The target is a putative DNA-binding protein of the MmcQ/YjbR family.

Target sequence: MNIEDIREYCLSKKGTTEELPFGPDTLVFKVGGKVYLLVGLNQIDELSFNVKCDPDAALELRADFPGTVTPGYHMNKKHWNTVYCNRELSDQRLQELIDHSYALVFASLPKKVAASI

Starting minibinder sequence: MPEKRKGKLVSKDGKLKPKDIEYTINPDNPNVGTFTYKMDPDTEIEGKFLKTEGEYKAFLFPGENATEADLIKVHSLFVLEEN

A model of the two together, with the target as the first chain:
């Protein structure tokens, strides 16, 4: 899964905005004004993205895929994972992790905001 | 625990609004440190900064394994300014 695949999949989700709040180095995908996926475009390392995850599920994913799913390096480590796109996980499994983040963030939106999406 | 300080993340081209951040200097290497930015009430991101040639170059998402030597070679869009 490359950066264009990530972008297209996120933009297929209702209410998603693509933003560059830090200029061209970082893509941020939000729903209802809250971020659910970040990806650095000026990474020195291999492509990875950052997604929100249920804390217990996050620990299980890191234990199951320690080379692919790591604690959110640039984010709150309790609720965020860093996920490497081209290691152990299939594109479908990566998309499921993106879905999970979107669902968690959507569920956290104020009712008025969620109703407008 | 290193002392948290208040500063700003400032775009070098002046096209983005300065962002209020908190930063800490590495107690073992005063040329490097970390900063945090609160993007929304539930979301805080962490970046790195590197002091070189009198400037605090600031990097968002440099990668888990980025070394000081790696960061010296990368063009930064941002600088960190002390308050």
């Amino acid at each position: 899964m490359n950066i264009e695949d990530i972008r297209e999949y996120c933009l297929s989700k209702k209410g998603t905005t693509e933003e560059l709040p830090f200029g061209p180095d970082t893509l941020v995908f939000k729903v209802g004004g809250k971020v659910y996926l970040l990806v650095g475009l000026n990474q020195i390392d291999e492509l990875s993205f950052n997604v929100k995850c249920d804390p217990d599920a996050a620990l299980e994913l890191r234990a199951d895929f320690p080379g692919t799913v790591t604690p959110g390096y640039h984010m709150n480590k309790k609720h965020w994972n860093t996920v490497y796109c081209n290691r152990e996980l299939s594109d479908q499994r990566l998309q499921e992790l993106i879905d999970h983040s979107y669902a968690l963030v959507f569920a956290s939106l104020p009712k008025k905001v969620a109703a407008s999406i | 625990m290193p002392e948290k300080r208040k500063g700003k993340l400032v775009s070098k081209d002046g096209k983005l609004k300065p962002k209020d951040i908190e930063y800490t200097i590495n107690p073992d290497n005063p040329n490097v440190g970390t900063f945090t930015y609160k993007m929304d009430p539930d979301t805080e991101i962490e970046g790195k900064f590197l002091k070189t040639e009198g400037e605090y170059k600031a990097f968002l998402f440099p990668g888990e394994n980025a070394t000081e030597a790696d960061l010296i070679k990368v063009h930064s869009l941002f600088v960190l300014e002390e308050n």

Every structure and effect described here comes from computational prediction rather than measurement.

## Mutant 1

Does the binder outperform the starting design after changing its leucine 16 to lysine, tyrosine 37 to phenylalanine, glutamate 44 to leucine and asparagine 65 to histidine? No, predicted binding is on par, so the starting design remains the current lead.

In that design, binder Leu16 and Tyr37 rest against target Phe22, and the backbone of binder Asn65 hydrogen-bonds to target Asp45. The mutant cannot be placed reliably on the target, so its contacts cannot explain the tie.

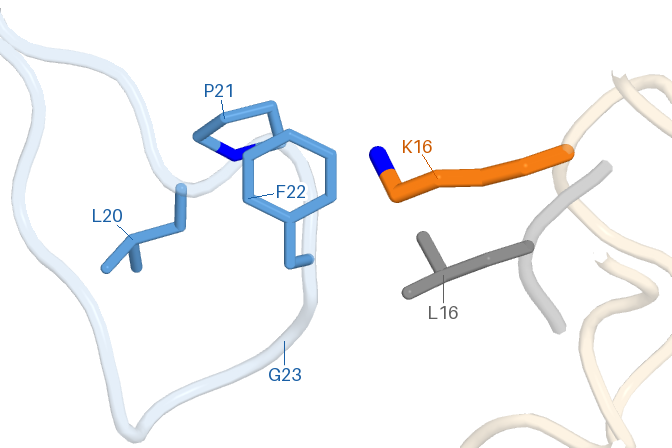
Leucine 16 to lysine near target Pro21 and Phe22, with the old side chain gray, the new one orange and target residues blue. Dashes in these pictures mark polar contacts in a single prediction; some don't hold up in repeat predictions, and the text doesn't count them.

## Mutant 2

Does changing leucine 9 to glycine, aspartate 42 to glutamate, glutamate 44 to tyrosine and leucine 60 to serine favor binding or disfavor it? The prediction disfavors it, and the changes are dropped.

Beforehand, binder Asp42 forms a salt bridge with target Lys34, and binder Leu60 touches target Phe22. The new arrangement is uncertain, but serine offers an aromatic ring little nonpolar surface, and glycine may loosen the binder's first strand.

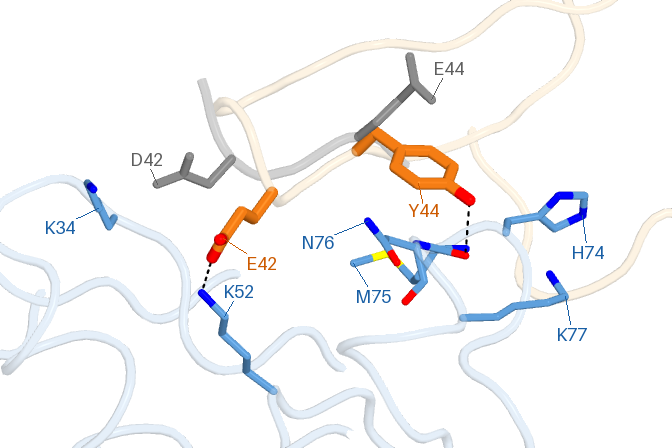
Glutamate 44 to tyrosine and aspartate 42 to glutamate, with target Lys34, His74, Met75 and Asn76.

## Mutant 3

Does changing tyrosine 37 to alanine, glutamate 44 to histidine, asparagine 65 to serine and valine 74 to alanine strengthen the binder's hold? No, computed binding stays roughly where it was, and the current lead stands.

Binder Ala37 still reaches target Phe22, and binder Ser65 bonds to target Asp45 through its side chain instead of its backbone. Binder Ala74 loses target Ile44, and binder Lys19 loses its hydrogen bond to target Pro21, apparently at little net cost.

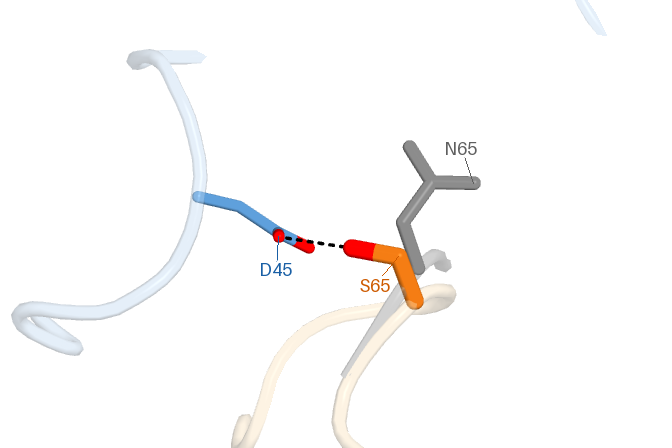
Asparagine 65 to serine beside target Asp45.

## Mutant 4

Do glutamate 46 to serine and glutamate 64 to lysine help, hurt or make no difference? They help predicted binding, and this mutant becomes the current lead.

Binder Ser46, in the fourth strand, keeps the backbone hydrogen bonds to target His74 while shedding glutamate's packing against it. In a loop, binder Lys64 stays against target Tyr73 but lacks the earlier bonds to target Asp45 and Tyr84. Binder Met39 gains target Leu38. Since contacts are mostly lost, the benefit may come from less negative charge near target Asp45 or an easier fit beside His74.

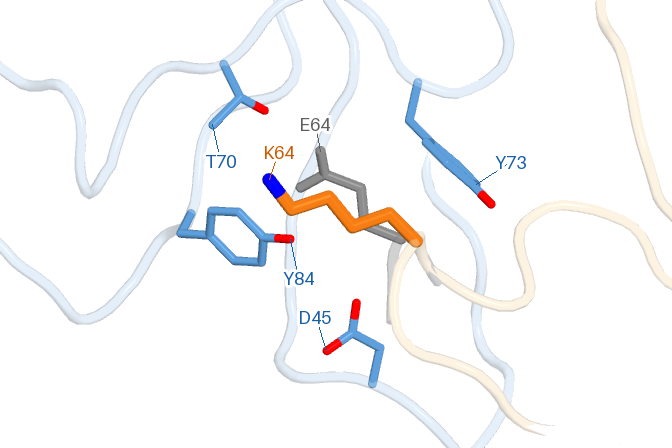
Glutamate 64 to lysine among target Asp45, Tyr73 and Tyr84.

## Mutant 5

What do lysine 17 to proline, isoleucine 45 to valine and leucine 60 to methionine do to binding? They enhance it in the prediction, and all are carried forward.

Binder Val45 keeps target Met75 but gives up target Phe22, which binder Met60 touches as leucine did. Binder Ser46 adds a hydrogen bond to the backbone of target His74. Flexible methionine may fit the phenylalanine ring better, while proline may stiffen a loop that makes no lasting target contact.

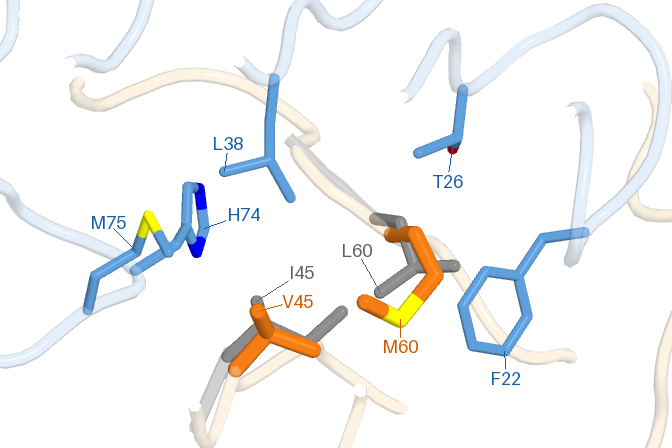
Isoleucine 45 to valine and leucine 60 to methionine, with target Phe22, His74 and Met75.

## Mutant 6

Is it fair to say that aspartate 42 to glutamine with proline 62 to glutamine beats the current lead? No, the mutant is predicted to bind far worse and is discarded.

In the current lead, binder Asp42 pairs with target Lys34 and binder Pro62 lies against target His74. No dependable complex emerges for the mutant. Glutamine has neither aspartate's charge nor proline's rigidity, so either loop could suffer.

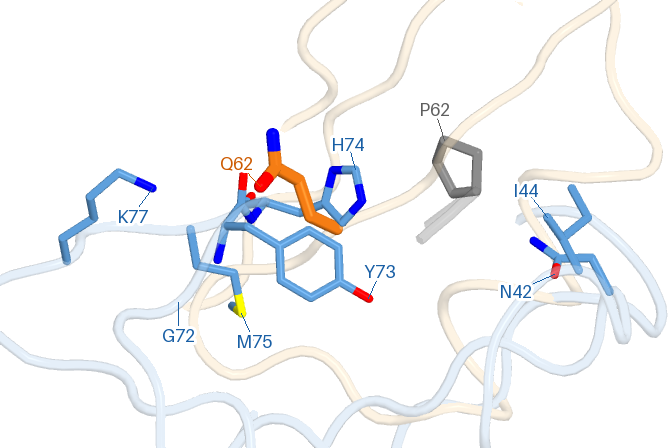
Proline 62 to glutamine, overlaid on the earlier design's pose, near target Tyr73 and His74.

## Mutant 7

Is binding favored or disfavored by aspartate 40 to serine, methionine 60 to leucine and glycine 63 to alanine? It is computed to be disfavored, so the current lead stays.

Binder Ser40 preserves the contacts with target Lys34 and Val35, though without a charge to complement the lysine. Binder Leu60 keeps target Phe22 and adds target Thr26 and His74. Binder Ala63 meets target Ile44, but the binder's helix loses that residue. With gains and losses mixed, the missing charge is only one possible cause.

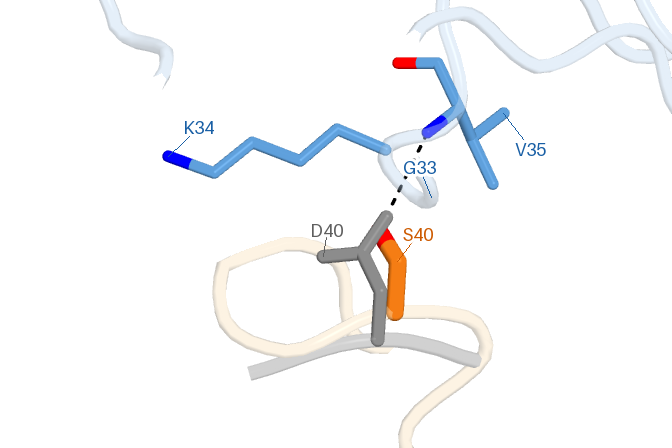
Aspartate 40 to serine beside target Gly33, Lys34 and Val35.

## Mutant 8

Do lysine 19 to tyrosine, glutamate 44 to tyrosine and methionine 60 to phenylalanine tighten the binder's grip? No, modelled binding gets weaker, and none is kept.

Binder Tyr19 retains the hydrogen bond to the backbone of target Pro21, and both it and binder Phe60 touch target Phe22. However, binder Leu9 loses that ring, binder Met39 loses target Pro21, and binder Ser46 loses a bond to target His74. The added rings may displace neighbors that already fit well.

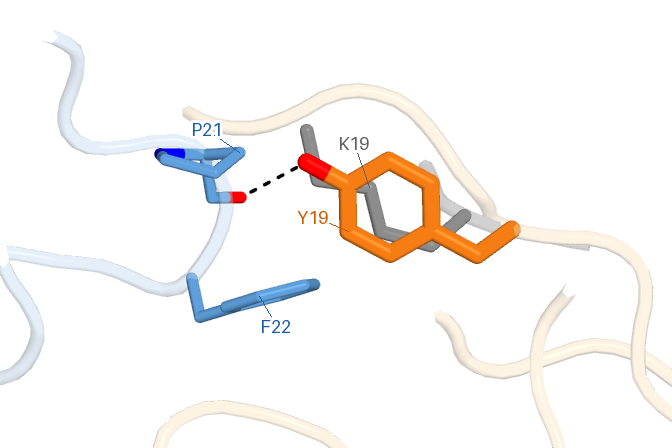
Lysine 19 to tyrosine beside target Pro21 and Phe22.

## Mutant 9

How would you rate serine 46 to glutamate, methionine 60 to proline and phenylalanine 78 to alanine: helpful, harmful or neutral? They are harmful to predicted binding and are left behind.

Binder Glu46 keeps its backbone bonds to target His74 but cannot reproduce the one made by serine's hydroxyl. Binder Pro60 still meets target Phe22, whereas binder Ala78 falls short of it. The lost hydroxyl bond or the constraint of proline may contribute.

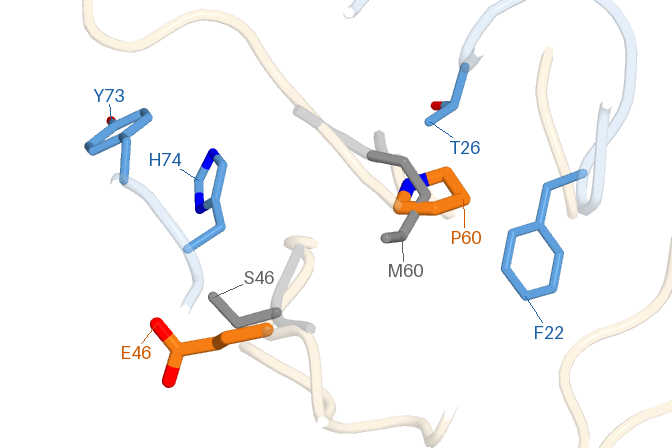
Serine 46 to glutamate and methionine 60 to proline, with target Phe22 and His74.

## Mutant 10

What happens to binding with leucine 9 to glutamate, threonine 43 to serine and lysine 64 to histidine? It is predicted to be severely impaired, and the current lead is retained.

Binder Leu9, Thr43 and Lys64 lie against target Phe22, Val35 and Tyr73, respectively. The mutant's placement is too uncertain to show what survives. Plausibly, glutamate is unwelcome beside a nonpolar ring, and serine lacks a methyl group useful against valine.

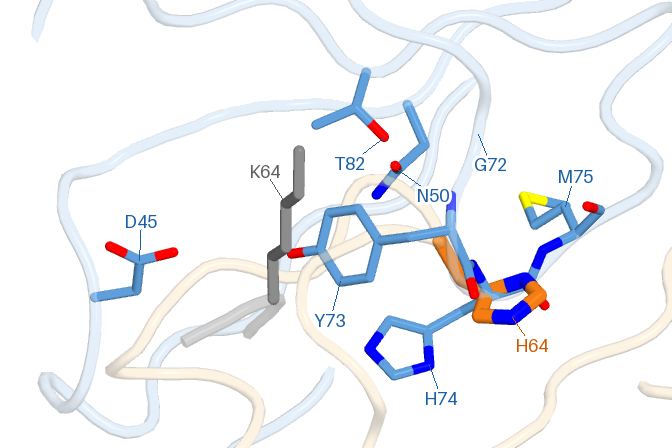
Lysine 64 to histidine, overlaid on the earlier design's pose, near target Asp45 and Tyr73.

## Mutant 11

Does a mutant with proline 41 to glutamate, glycine 63 to proline, histidine 75 to tyrosine and phenylalanine 78 to isoleucine outperform the current lead? Yes, it is predicted to bind better and takes over.

Binder Glu41 forms a salt bridge with target Lys34, where proline made no lasting contact. Binder Pro63 settles against target Asn42 and Ile44, where glycine only grazed the surface. Binder Tyr75 and Ile78 hold no contact, so the old ring at position 78 seems dispensable for covering target Phe22. Charge pairing and a firmer loop are plausible sources of the gain.

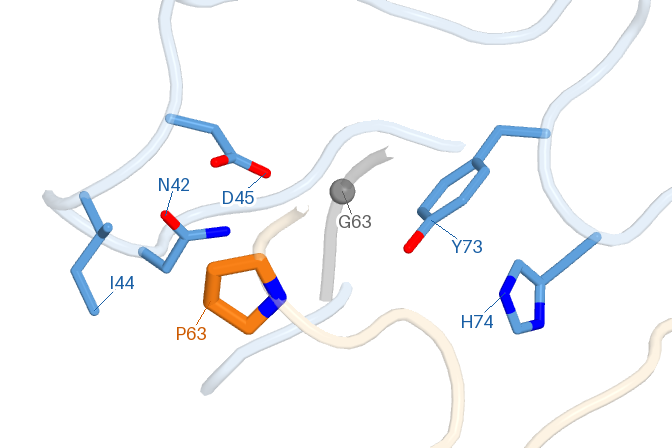
Glycine 63 to proline near target Asn42, Ile44 and Asp45.

## Mutant 12

Do glutamate 41 to tryptophan and alanine 66 to tyrosine work for binding or against it? They work against it in the prediction, and both are dropped.

Binder Trp41 spreads over target Lys34, Leu109 and Pro110 but forfeits the salt bridge. Binder position 66 stays off the target with either side chain. This suggests that charge pairing is worth more here than broader packing, although the tyrosine could act indirectly.

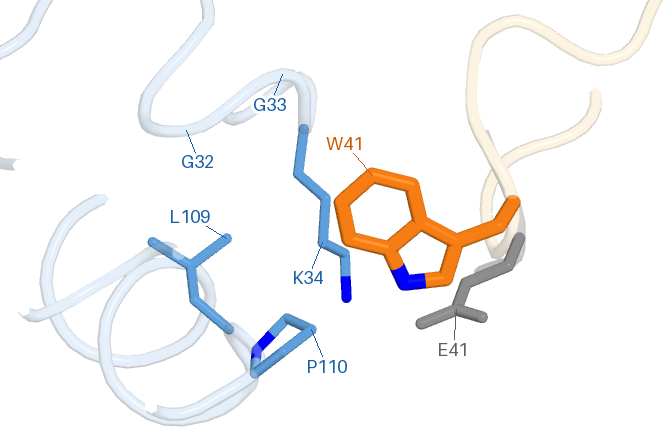
Glutamate 41 to tryptophan with target Lys34, Leu109 and Pro110.

## Mutant 13

Does the hold strengthen with valine 32 to lysine, lysine 38 to glutamine, lysine 51 to phenylalanine and serine 76 to asparagine? Yes, computed binding strengthens, making this the current lead.

None of these positions consistently touches the target before or after. Elsewhere, binder Phe61 gains contact with target Phe22 and Tyr73. The changes may adjust how the fold presents that ring, but the contacts do not reveal how.

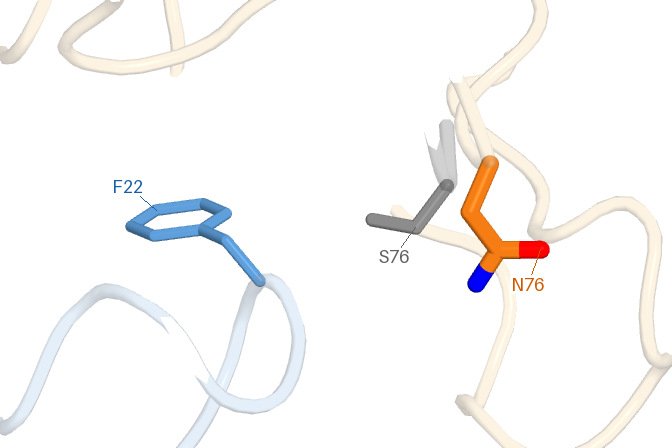
Serine 76 to asparagine, shown with target Phe22.

## Mutant 14

Are aspartate 40 to glutamate, valine 45 to asparagine and asparagine 65 to lysine a help, a hindrance or neither? They are a large hindrance to predicted binding and are rejected.

Binder Asp40 lies against target Lys34 and bonds to the backbone of target Val35, while binder Val45 meets target Met75. Binder Asn65 only brushes target Asp45. Without a trustworthy mutant complex, we can only infer that glutamate may be too long for that bond, or asparagine too polar beside methionine.

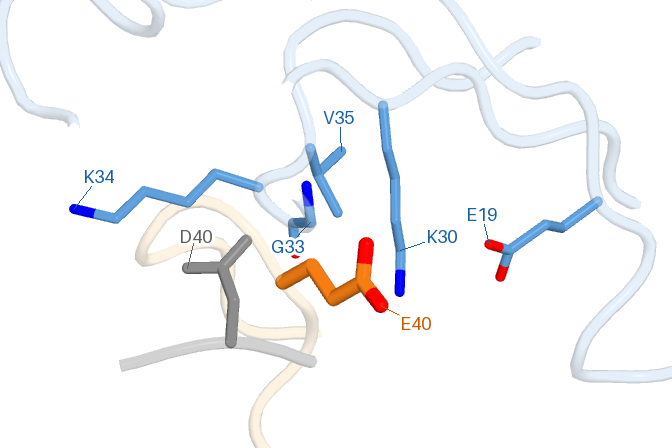
Aspartate 40 to glutamate, overlaid on the earlier design's pose, near target Lys34 and Val35.

## Mutant 15

How do serine 46 to tyrosine, proline 63 to threonine and asparagine 65 to histidine affect binding? They are predicted to impair it greatly, leaving the current lead in place.

Binder Tyr46 leans on target His74 and Met75 and keeps the backbone pairing, but loses serine's other hydrogen bonds. Binder Thr63 lets go of target Asn42 and Ile44, while binder His65 remains marginal. Bulk seems a poor substitute for close hydrogen bonding and a well-shaped loop.

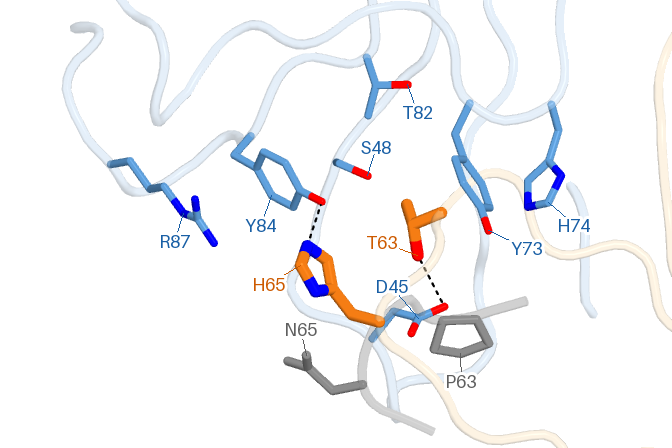
Proline 63 to threonine and asparagine 65 to histidine near target Asp45 and Tyr73, with the old binder overlaid on the new pose.

## Mutant 16

Can we say that aspartate 40 to proline with asparagine 65 to histidine improves on the current lead? No, modelled binding falls far below it, and neither is kept.

Binder Pro40 loses target Lys34 and Val35. Nearby, binder Asp42 loses its salt bridge and binder Met39 loses target Val28. Proline lacks a backbone amide hydrogen and probably distorts this end of the strand. A new backbone bond from binder His65 to target Asp45 does not compensate.

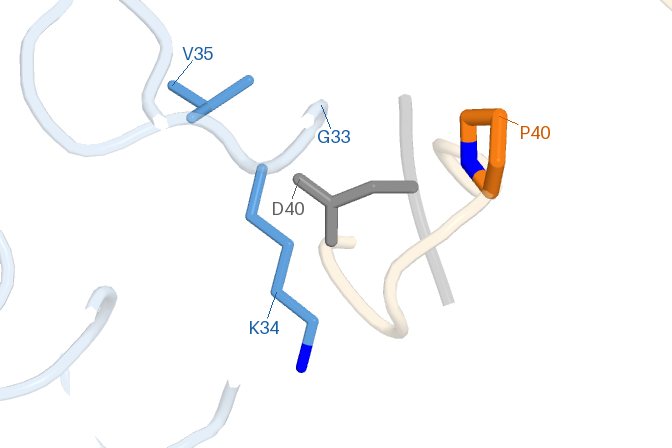
Aspartate 40 to proline beside target Gly33, Lys34 and Val35.

## Mutant 17

Do phenylalanine 35 to valine, glutamate 55 to isoleucine and valine 74 to alanine favor binding or disfavor it? They favor it in the prediction, and the mutant becomes the current lead.

These positions make no persistent target contact in either design. Yet binder Val45 and Leu77 now reach target Phe22, and binder Asp42 nestles against target Lys34. Valine and isoleucine suit strands and alanine suits helices, so the changes may help by settling the fold.

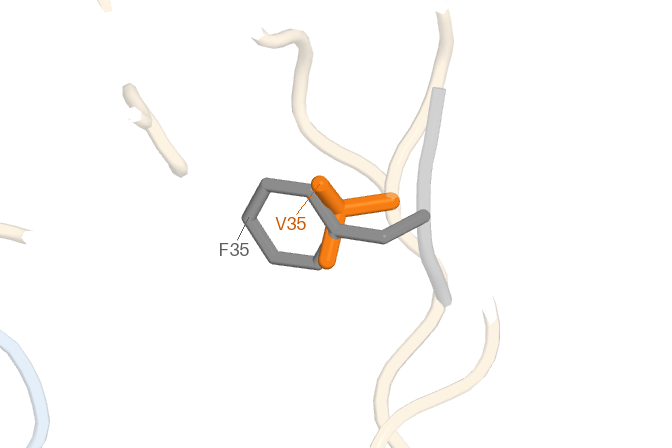
Phenylalanine 35 to valine, with no target residue close enough to draw.

## Mutant 18

Does the binder hold on more firmly with tyrosine 37 to histidine, glycine 54 to aspartate and asparagine 65 to glycine? No, expected binding is much weaker, and the changes are discarded.

Binder Tyr37 borders target Phe22, binder Gly54 is off the interface, and binder Asn65 is at its fringe. The mutant's position on the target is unresolved. Since alanine was tolerated at position 37, lost bulk is an unlikely explanation. Histidine's polarity or altered loop flexibility may matter more.

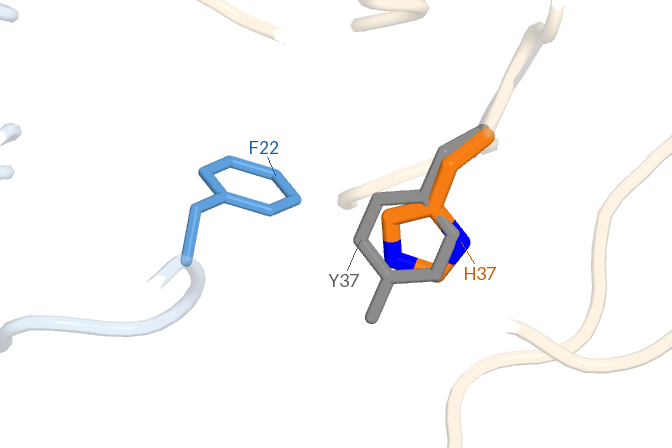
Tyrosine 37 to histidine beside target Phe22.

## Mutant 19

Do lysine 19 to serine and phenylalanine 61 to tryptophan help, hurt or leave things level? They hurt predicted binding badly, so the current lead stays.

Binder Ser19 loses both the hydrogen bond to target Pro21 and the packing on target Pro21 and Phe22. Binder Trp61 gains target Val39 and Asn50 but leaves target Phe22 and Met75. Binder Leu77 also loses target Phe22, so uncovering that ring is a plausible cause.

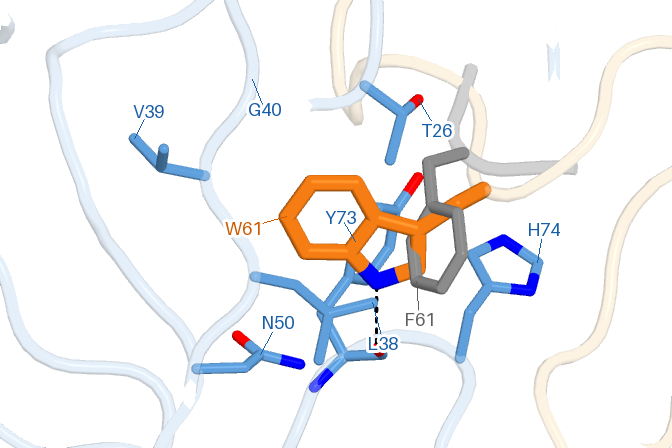
Phenylalanine 61 to tryptophan among target Thr26, Leu38, Val39, Asn50, Tyr73 and His74.

## What the predictions favor

The best design overall is mutant 17, which accumulates the changes from mutants 4, 5, 11, 13 and 17. It is predicted to bind far better than the starting design, with a confidently modelled interface.

Final sequence: MPEKRKGKLVSKDGKLPPKDIEYTINPDNPNKGTVTYQMDEDTEVSGKFLFTEGIYKAFMFPPKNATEADLIKAYNLIVLEEN

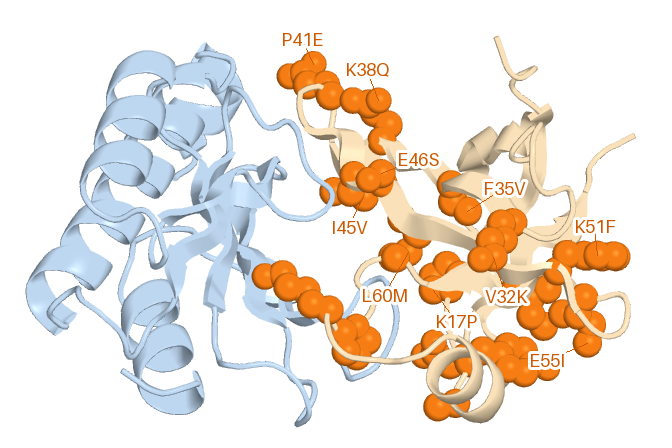
The final complex, with the target pale blue, the binder pale orange and side chains that differ from the start as orange spheres.

Every mutant combines changes, so preferences at single positions are inferences. The predictions favor surrounding target Phe22 with nonpolar surface, supplied by binder Leu9, Leu16, Tyr37, Met39, Val45, Met60, Phe61 and Leu77. Binder Lys19 adds its long side chain and a bond to the backbone of target Pro21. Methionine fares best at binder position 60, and binder Phe61 links this patch to target Tyr73, His74 and Met75.

Beside target His74, they favor backbone pairing and a small hydroxyl side chain, as in binder Ser46. Binder Pro62, Pro63 and Lys64 fit the adjoining surface around target Ile44 and Tyr73. Around target Lys34, they favor the acidic run of binder Asp40, Glu41 and Asp42. Away from the target, residues suited to their strand or helix may help.

The predictions argue against removing those acidic charges, lengthening either aspartate or placing proline at binder position 40. They also disfavor mutants with polar residues at binder positions 9, 45 or 60, a short side chain at 19, or bulkier rings at 19, 46, 60 or 61.